The target is endonuclease MutS2 from Hyphomicrobiales.

Target sequence: MRTALRRGSRSVDASIDLHGMRQAEAHAALIGFLHRSRAAGHAVVLVVTGKGGGGGDPYAERGVLRRSVPHWLQLPELRPLVVGFEEAAHHHGGGGALYIRLRRR

Starting nanobody, numbered sequentially along the chain: QVQLQESGGGLVQAGGSLRLSCTTSGRTLSSYLLSWFRQAPGEEREFVGAIQSRVDITYYADSVKGRFTISRDNAKNTFYLQMNSLKTEDTAVYYCAAAKNVYNIKAPEDYDYWGQGTQVTVSS

Modelled complex:
């Protein structure tokens, strides 16, 4: 459902913010979050990656998580949990978060 | 550690409007999912709505959708609940809450920090 996710009728059941995590930490957190969300019967969840800031945080590389999460969602470990995903569009520009629609158990 | 304080509650006529504020301390709002809950006497706390502060994405319970709006002002470390077209069933104590990770957005037990509550009473 791209149409459902793009209209204001969608609901989000859970949210995790990966911003500021190292890539390995974020990957593990994402895996745990999605498995827990699927087990809870959630339909749509939000994963915040951040847009990648140019700040002084050595762990907030420019857009690494924003680029990596979509890739991770398509790998064999996570793909069976995911029906689809879409970058969350908002007034201040796109990017920085993904809506993920979970496959029902 | 985050401290939250609600303000703006009061008595209002049905059909009227009221704006609640939640002021946070210690941290920027952009790190948190910020939510409003309400509790009528004898009932459990009920999810009203939330804003994911990093990306300004909002969510609302069906019972308030189209009538209530959540916004934030990072410069004041404050987020708001604008309540329009109020009904008597909106009468409750309203609480603000915050958490970084929420595994069930509607579950009060998933939130780490809570305000003290502010009473909203809607008269007919």
């Amino acid at each position: 459902m791209r149409t459902a996710l793009r209209r204001g009728s969608r609901s989000v059941d859970a949210s995790i913010d990966l911003h500021g995590m190292r890539q390995a930490e974020a990957h593990a957190a994402l895996i745990g979050f999605l498995h827990r969300s699927r087990a809870a019967g959630h339909a749509v969840v939000l994963v915040v990656t951040g847009k990648g800031g140019g700040g002084g945080d050595p762990y907030a590389e420019r857009g690494v998580l924003r680029r990596s999460v979509p890739h991770w969602l398509q790998l064999p470990e996570l793909r069976p949990l995911v029906v689809g995903f879409e970058e969350a569009a908002h007034h201040h520009g796109g990017g920085g978060a993904l809506y993920i629609r979970l496959r029902r158990r | 550690q985050v401290q939250l304080q609600e303000s703006g509650g009061g008595l209002v006529q049905a059909g009227g409007s009221l704006r609640l504020s939640c002021t946070t301390s210690g941290r920027t709002l952009s790190s948190y999912l910020l939510s409003w809950f309400r509790q009528a006497p004898g009932e459990e706390r009920e999810f009203v709505g939330a804003i994911q502060s990093r990306v300004d994405i909002t969510y609302y319970a069906d019972s308030v959708k189209g009538r209530f709006t959540i916004s934030r002002d990072n410069a004041k470390n404050t987020f708001y609940l604008q309540m329009n077209s109020l009904k008597t069933e909106d009468t409750a104590v309203y609480y603000c809450a915050a958490a970084k990770n929420v595994y069930n957005i509607k579950a009060p037990e998933d939130y780490d920090y809570w305000g003290q509550g502010t009473q909203v009473t809607v008269s007919s």

All structures and binding outcomes here are computed predictions, not measurements.

What does Y103R do to the binder, whose Tyr103 in CDR3 rests against the target's Phe33 and Arg36? Predicted binding is reduced, so the starting design remains the parent, the one to beat. Arginine keeps a backbone hydrogen bond to target His42 but loses both packing contacts, and its positive charge probably sits poorly beside Arg36.

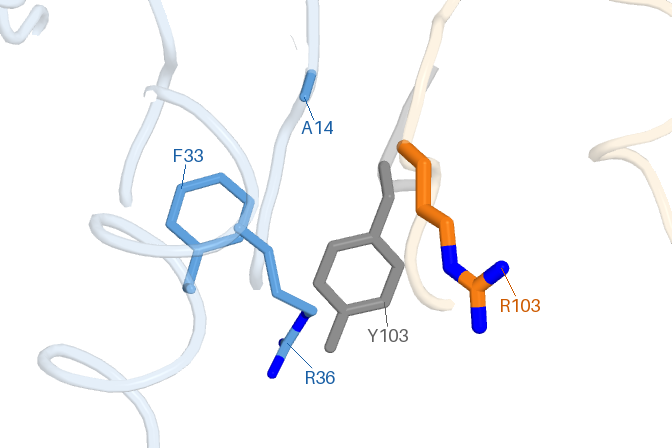
Y103R near target Phe33 and Arg36, with the old side chain gray, the new one orange and target residues blue. Here and below, any dashes link polar atoms that lie close in one sampled model; only those that persist from model to model count as bonds in the text.

How does S31T+V55L fare, when Ser31 in CDR1 grazes target Asp17 and Val55 in CDR2 lies on target Gly96 and Ala97? The pair is predicted to be very damaging. No reliable pose emerges, and neither substitution can be blamed individually.

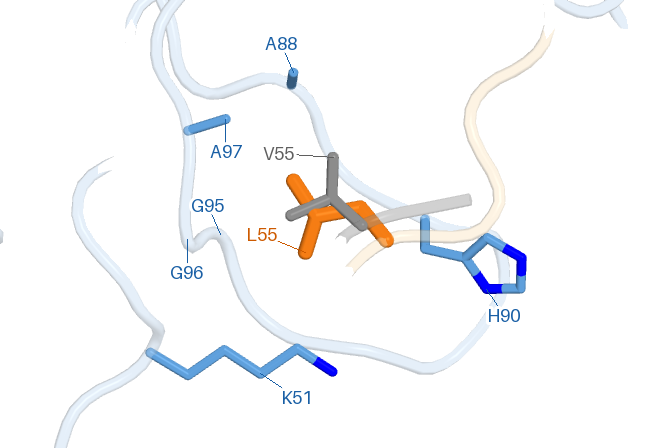
V55L near target Lys51, His90, Gly96 and Ala97.

Ile105 in CDR3 touches target Val12 and Asp13 and pairs its backbone with the latter, so what follows from I105V? Predicted affinity rises, and this design becomes the parent. Valine keeps those contacts and adds target Ala14. Elsewhere, binder Ile57 and Lys65 reach target Ala88 and Ser9, while binder Gln52 loses its hydrogen bond to target Ser15. The smaller side chain may let the binder settle closer.

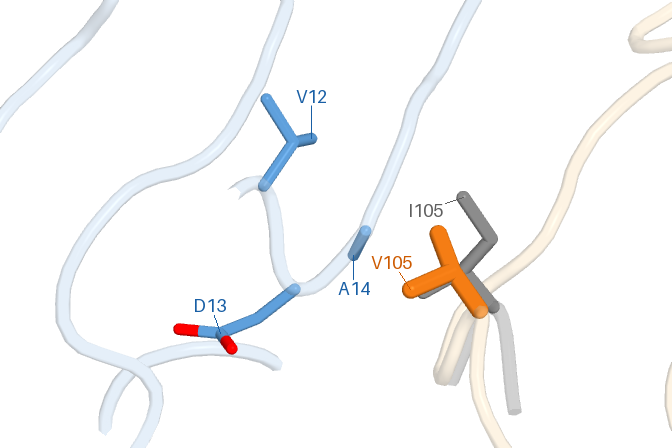
I105V beside target Val12, Asp13 and Ala14.

What happens when N104Y puts a ring where the binder's Asn104 meets target His42? Predicted binding is much weaker. Tyrosine still touches His42, so the contacts do not explain the drop.

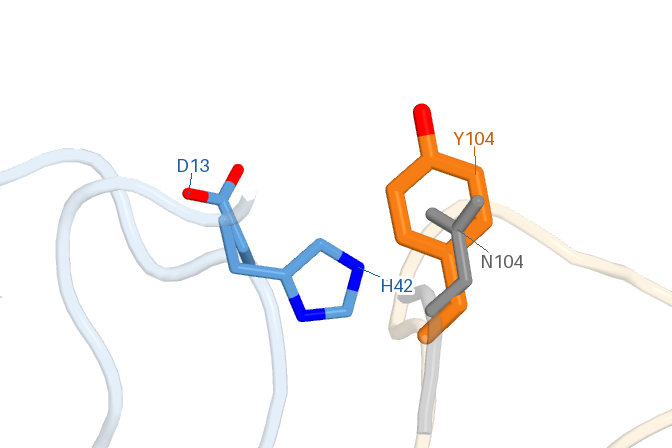
N104Y beside target Asp13 and His42.

Binder Val55 now nestles against target Val48, Gly96 and Ala97, so how is V55N received? It is predicted to be very harmful. Asparagine makes only glancing contact with all three, suggesting that a polar amide cannot replace valine on this nonpolar patch.

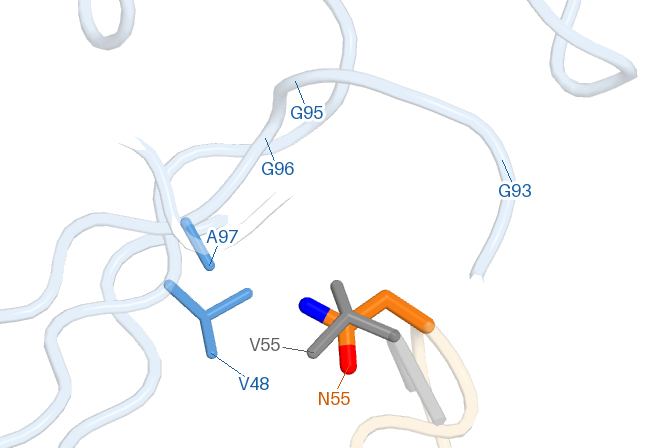
V55N near target Val48, Gly96 and Ala97.

What about R54V, given that Arg54 in CDR2 forms a salt bridge with target Asp17, hydrogen-bonds to target His19 and touches target Val48? Predicted binding is essentially unchanged, and the parent stays. Valine lies against His19 and Val48 without either polar bond. Those bonds may earn little more than the cost of displacing water.

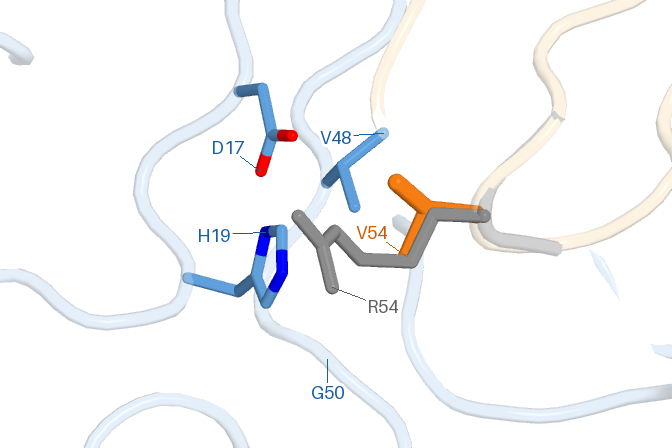
R54V near target Asp17, His19 and Val48.

Does it matter if Q52N shortens Gln52, a CDR2 residue lying on target Leu46 and Val48? The substitution is predicted to be tolerated, but is not kept. Asparagine only brushes those residues and target Ser15, which implies that glutamine's packing contributes little.

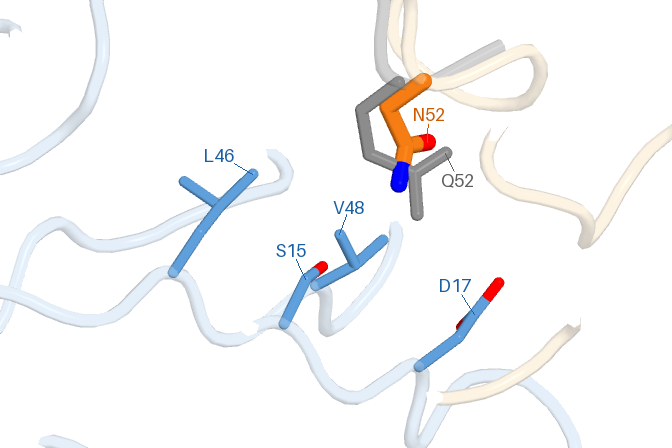
Q52N near target Ser15, Leu46 and Val48.

What does V55L do alone, enlarging the binder valine that sits on target Val48, Gly96 and Ala97? Predicted affinity falls. Leucine trades Val48 for target Lys51, and binder Arg54 loses its packing against target Asp17 and Val48. Since leucine is also hydrophobic, shape seems to matter here.

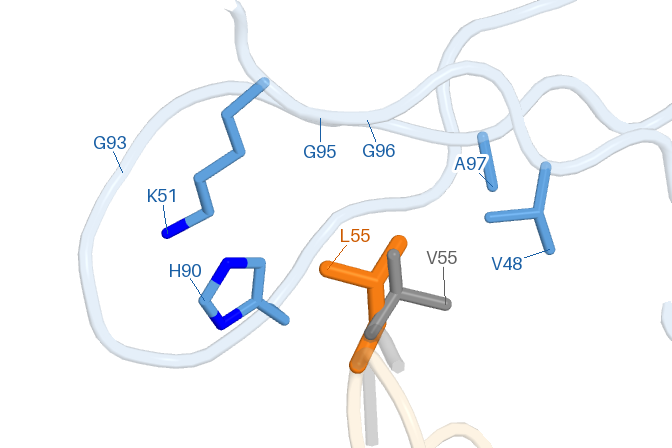
V55L near target Val48, Lys51, Gly96 and Ala97.

And if Q52R puts a longer, charged side chain where binder Gln52 touches target Leu46 and Val48? This is predicted to be advantageous and is carried forward. Arginine keeps both contacts, hydrogen-bonds to the side chain and backbone of target Ser15, and forms a salt bridge with target Asp17. Its length probably lets the stem pack while the tip reaches polar partners.

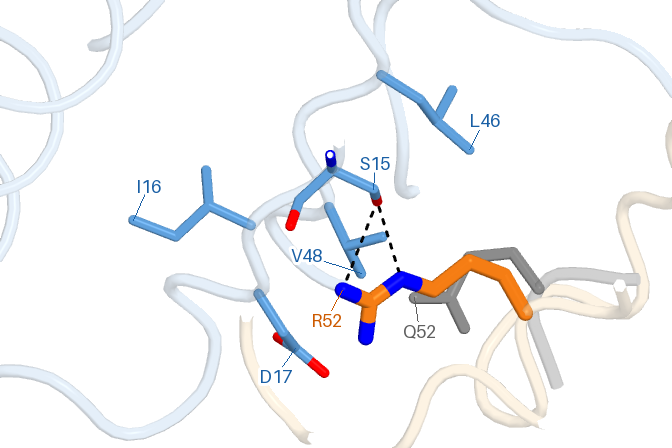
Q52R among target Ser15, Asp17, Leu46 and Val48.

What comes of Y103F, which removes only the hydroxyl from the binder ring lying against target Phe33 and Arg36? Predicted binding is sharply reduced. Phenylalanine retains tyrosine's contacts, although binder Arg54 and Asn104 lose their packing on target Val48 and His42. An oxygen near Arg36 may be useful, but the contacts hardly account for so large an effect.

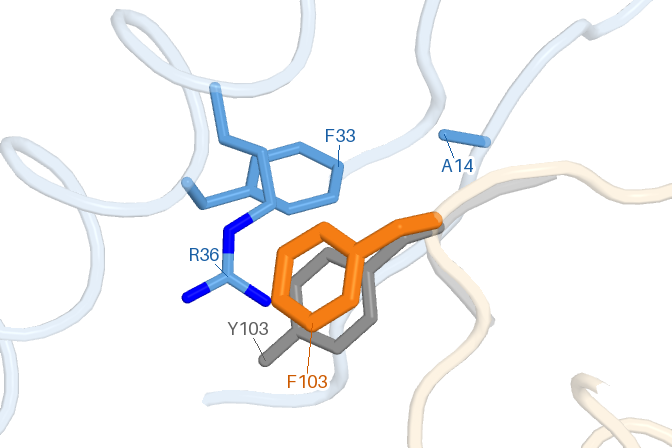
Y103F beside target Phe33 and Arg36.

Asn101 in CDR3 touches target Ile16 and hydrogen-bonds to the backbone of target Asp17, so where does N101F lead? Predicted affinity falls steeply. The ring contacts Ile16 and target Met21 but cannot make the hydrogen bond, which appears to be worth more than the extra packing.

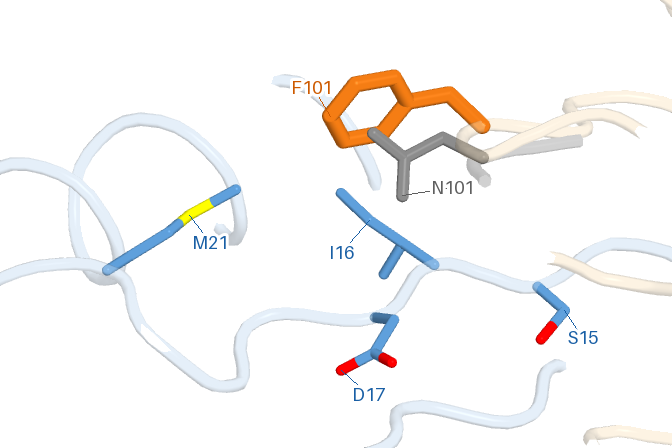
N101F near target Ile16, Asp17 and Met21.

How does the binder respond to V55G, which removes the side chain facing target Val48, Gly96 and Ala97? The substitution is predicted to be highly damaging. The design cannot be placed on the target with confidence; glycine presumably leaves the patch uncovered and loosens the loop.

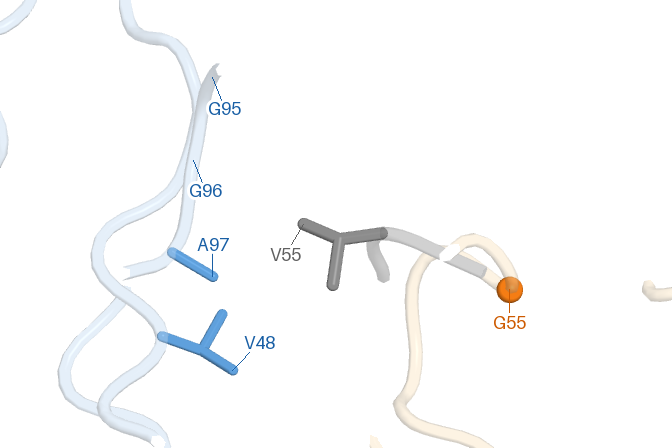
V55G overlaid on the parent's pose, near target Val48, Gly96 and Ala97.

Binder Val102 pairs backbone to backbone with target Ser15, so does V102N make a difference? Predicted binding is weaker. The backbone bond survives, but neighboring contacts shift: binder Arg52 and Tyr59 gain contacts with Ser15, while binder Arg54, Ile57 and Asn101 each lose some packing. Valine's preference for an extended backbone may help align CDR3 with the target's strand.

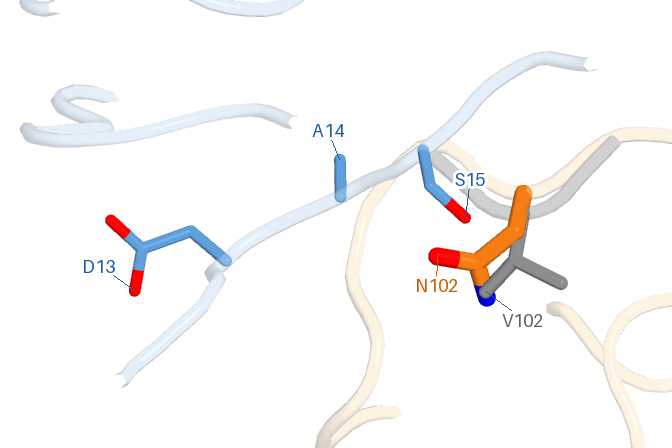
V102N beside target Asp13, Ala14 and Ser15.

What is the effect of S31L, where the binder's serine only skims target Asp17? It is predicted to be harmless, and the parent is retained. Leucine makes equally little contact, as expected at the edge of an interface. Binder Arg52 and Arg54 lose some interactions, including the Arg54 salt bridge, without evident cost.

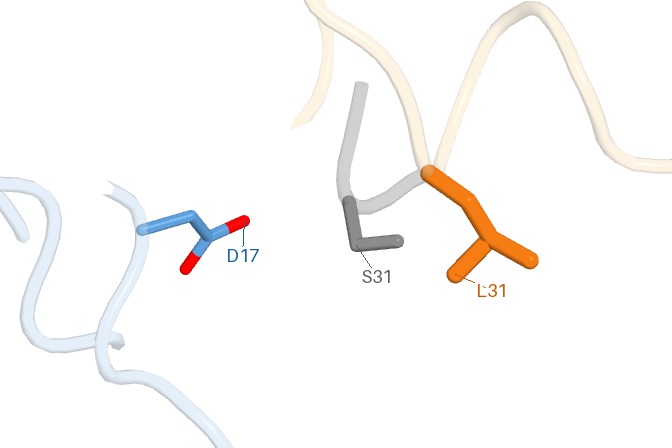
S31L near target Asp17.

What results from Y59T+Y103D, replacing binder Tyr59 in CDR2, which touches target Val12, and binder Tyr103, which touches target Phe33 and Arg36? Predicted binding is improved, and both substitutions enter the parent. Thr59 still contacts Val12 and adds hydrogen bonds to the target backbone at Arg10 and Val12. Asp103 gives up Phe33 but forms a salt bridge with Arg36. Either new interaction could explain the gain, and this design cannot separate them.

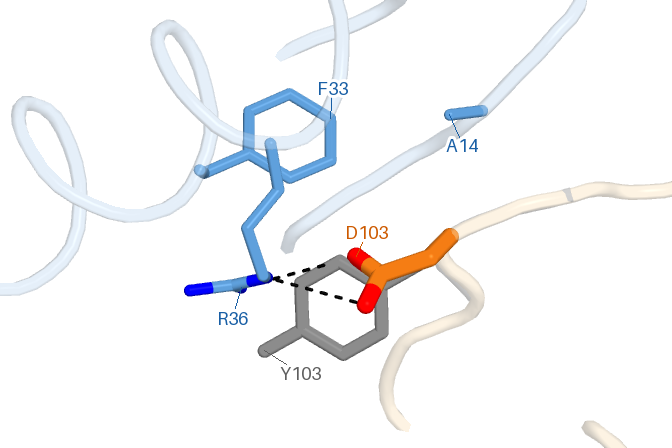
Y103D beside target Phe33 and Arg36.

How does I57W+D103M compare, when Ile57 in CDR2 lies against target Leu46, Ala88 and Tyr99, and binder Asp103 pairs with target Arg36? The combination is predicted to be harmful. Tryptophan loses Ala88, reaches target Val12 and His90, and hydrogen-bonds to Tyr99. Methionine touches target Phe33, Arg36 and Ser37 but has no salt bridge. The lost charge, the added bulk or both may outweigh the new contacts.

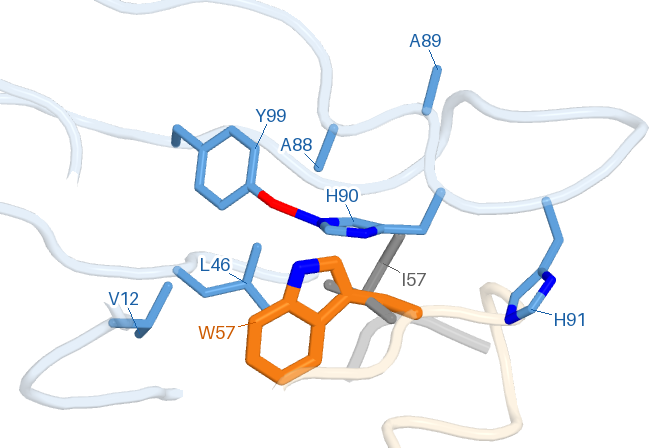
I57W among target Val12, Leu46, Ala88, His90 and Tyr99.

What if R54S puts a small polar residue in place of the binder arginine that engages target Asp17, His19 and Val48? Predicted affinity holds about level, and the parent stays. Serine only grazes Val48, supporting the inference that arginine's contacts here add little.

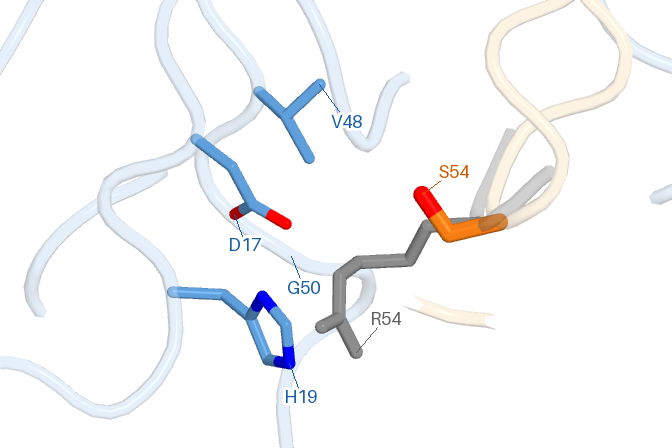
R54S near target Asp17, His19 and Val48.

Binder Thr59 hydrogen-bonds to the target backbone at Arg10 and Val12, so what does T59Q bring? It is predicted to be tolerated, without displacing the parent. Glutamine keeps the bond and packing at Val12, suggesting that the bond to Arg10 is dispensable.

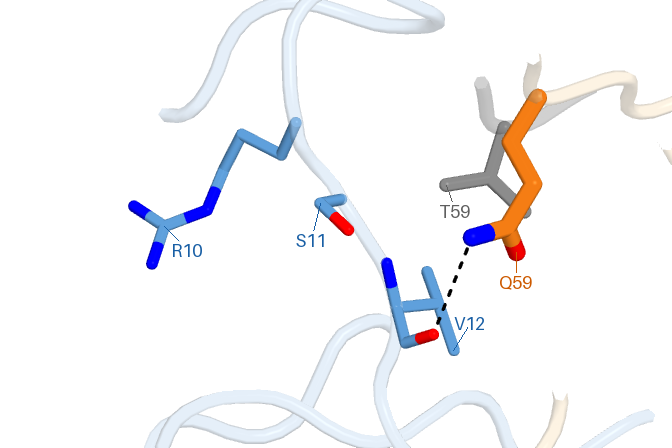
T59Q beside target Arg10, Ser11 and Val12.

What does R54K+D56F do, with binder Arg54 engaging target Asp17, His19 and Val48, and binder Asp56 scarcely reaching target His90? Predicted binding is about unchanged, and neither substitution is kept. Lysine preserves the salt bridge and hydrogen bond, while phenylalanine finds target His92. That contact may be too peripheral to matter.

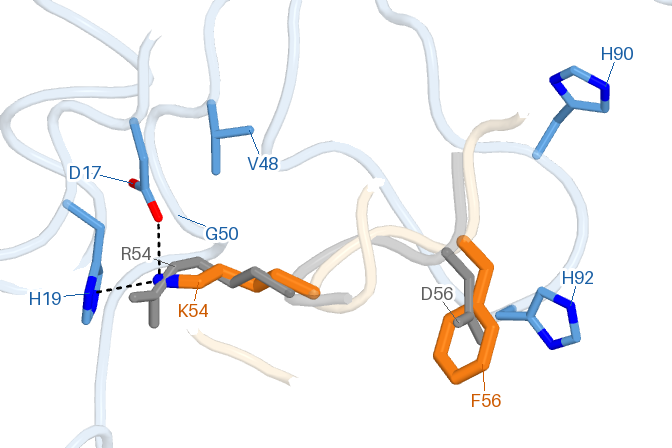
R54K+D56F near target Asp17, His19, Val48, His90 and His92.

The best design overall is Q52R+Y59T+Y103D+I105V, with a confidently modelled interface and far stronger predicted binding than the starting nanobody.

Final sequence: QVQLQESGGGLVQAGGSLRLSCTTSGRTLSSYLLSWFRQAPGEEREFVGAIRSRVDITTYADSVKGRFTISRDNAKNTFYLQMNSLKTEDTAVYYCAAAKNVDNVKAPEDYDYWGQGTQVTVSS

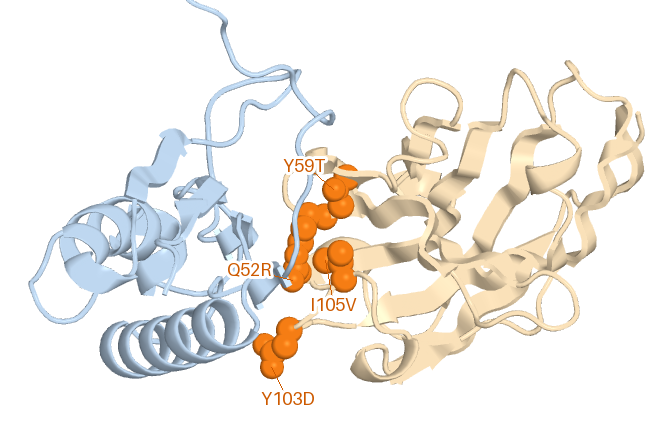
The final complex, with the target pale blue, the binder pale orange and side chains that differ from the start as orange spheres.

Against this target, the predictions favor a CDR3 that hydrogen-bonds to the target backbone at Asp13, Ser15 and Asp17. On the binder, that means asparagine at 101 and valines at 102 and 105, with asparagine retained at 104. Position 103 faces target Arg36 and seems to prefer an oxygen-bearing side chain: tyrosine, or aspartate as tested alongside Thr59.

In CDR2, the predictions favor arginine at 52, spanning target Ser15, Leu46 and Val48, and a compact valine at 55 against target Val48, Gly96 and Ala97. The best design also has hydrophobic isoleucine at 57 and a polar residue at 59, where threonine or glutamine can bond to the backbone of target Val12. Position 54 accepts varied side chains despite its many contacts.

The predictions argue against bulky rings at binder positions 101 and 104, asparagine at 102, arginine or phenylalanine at 103, and making Val55 larger, smaller or polar.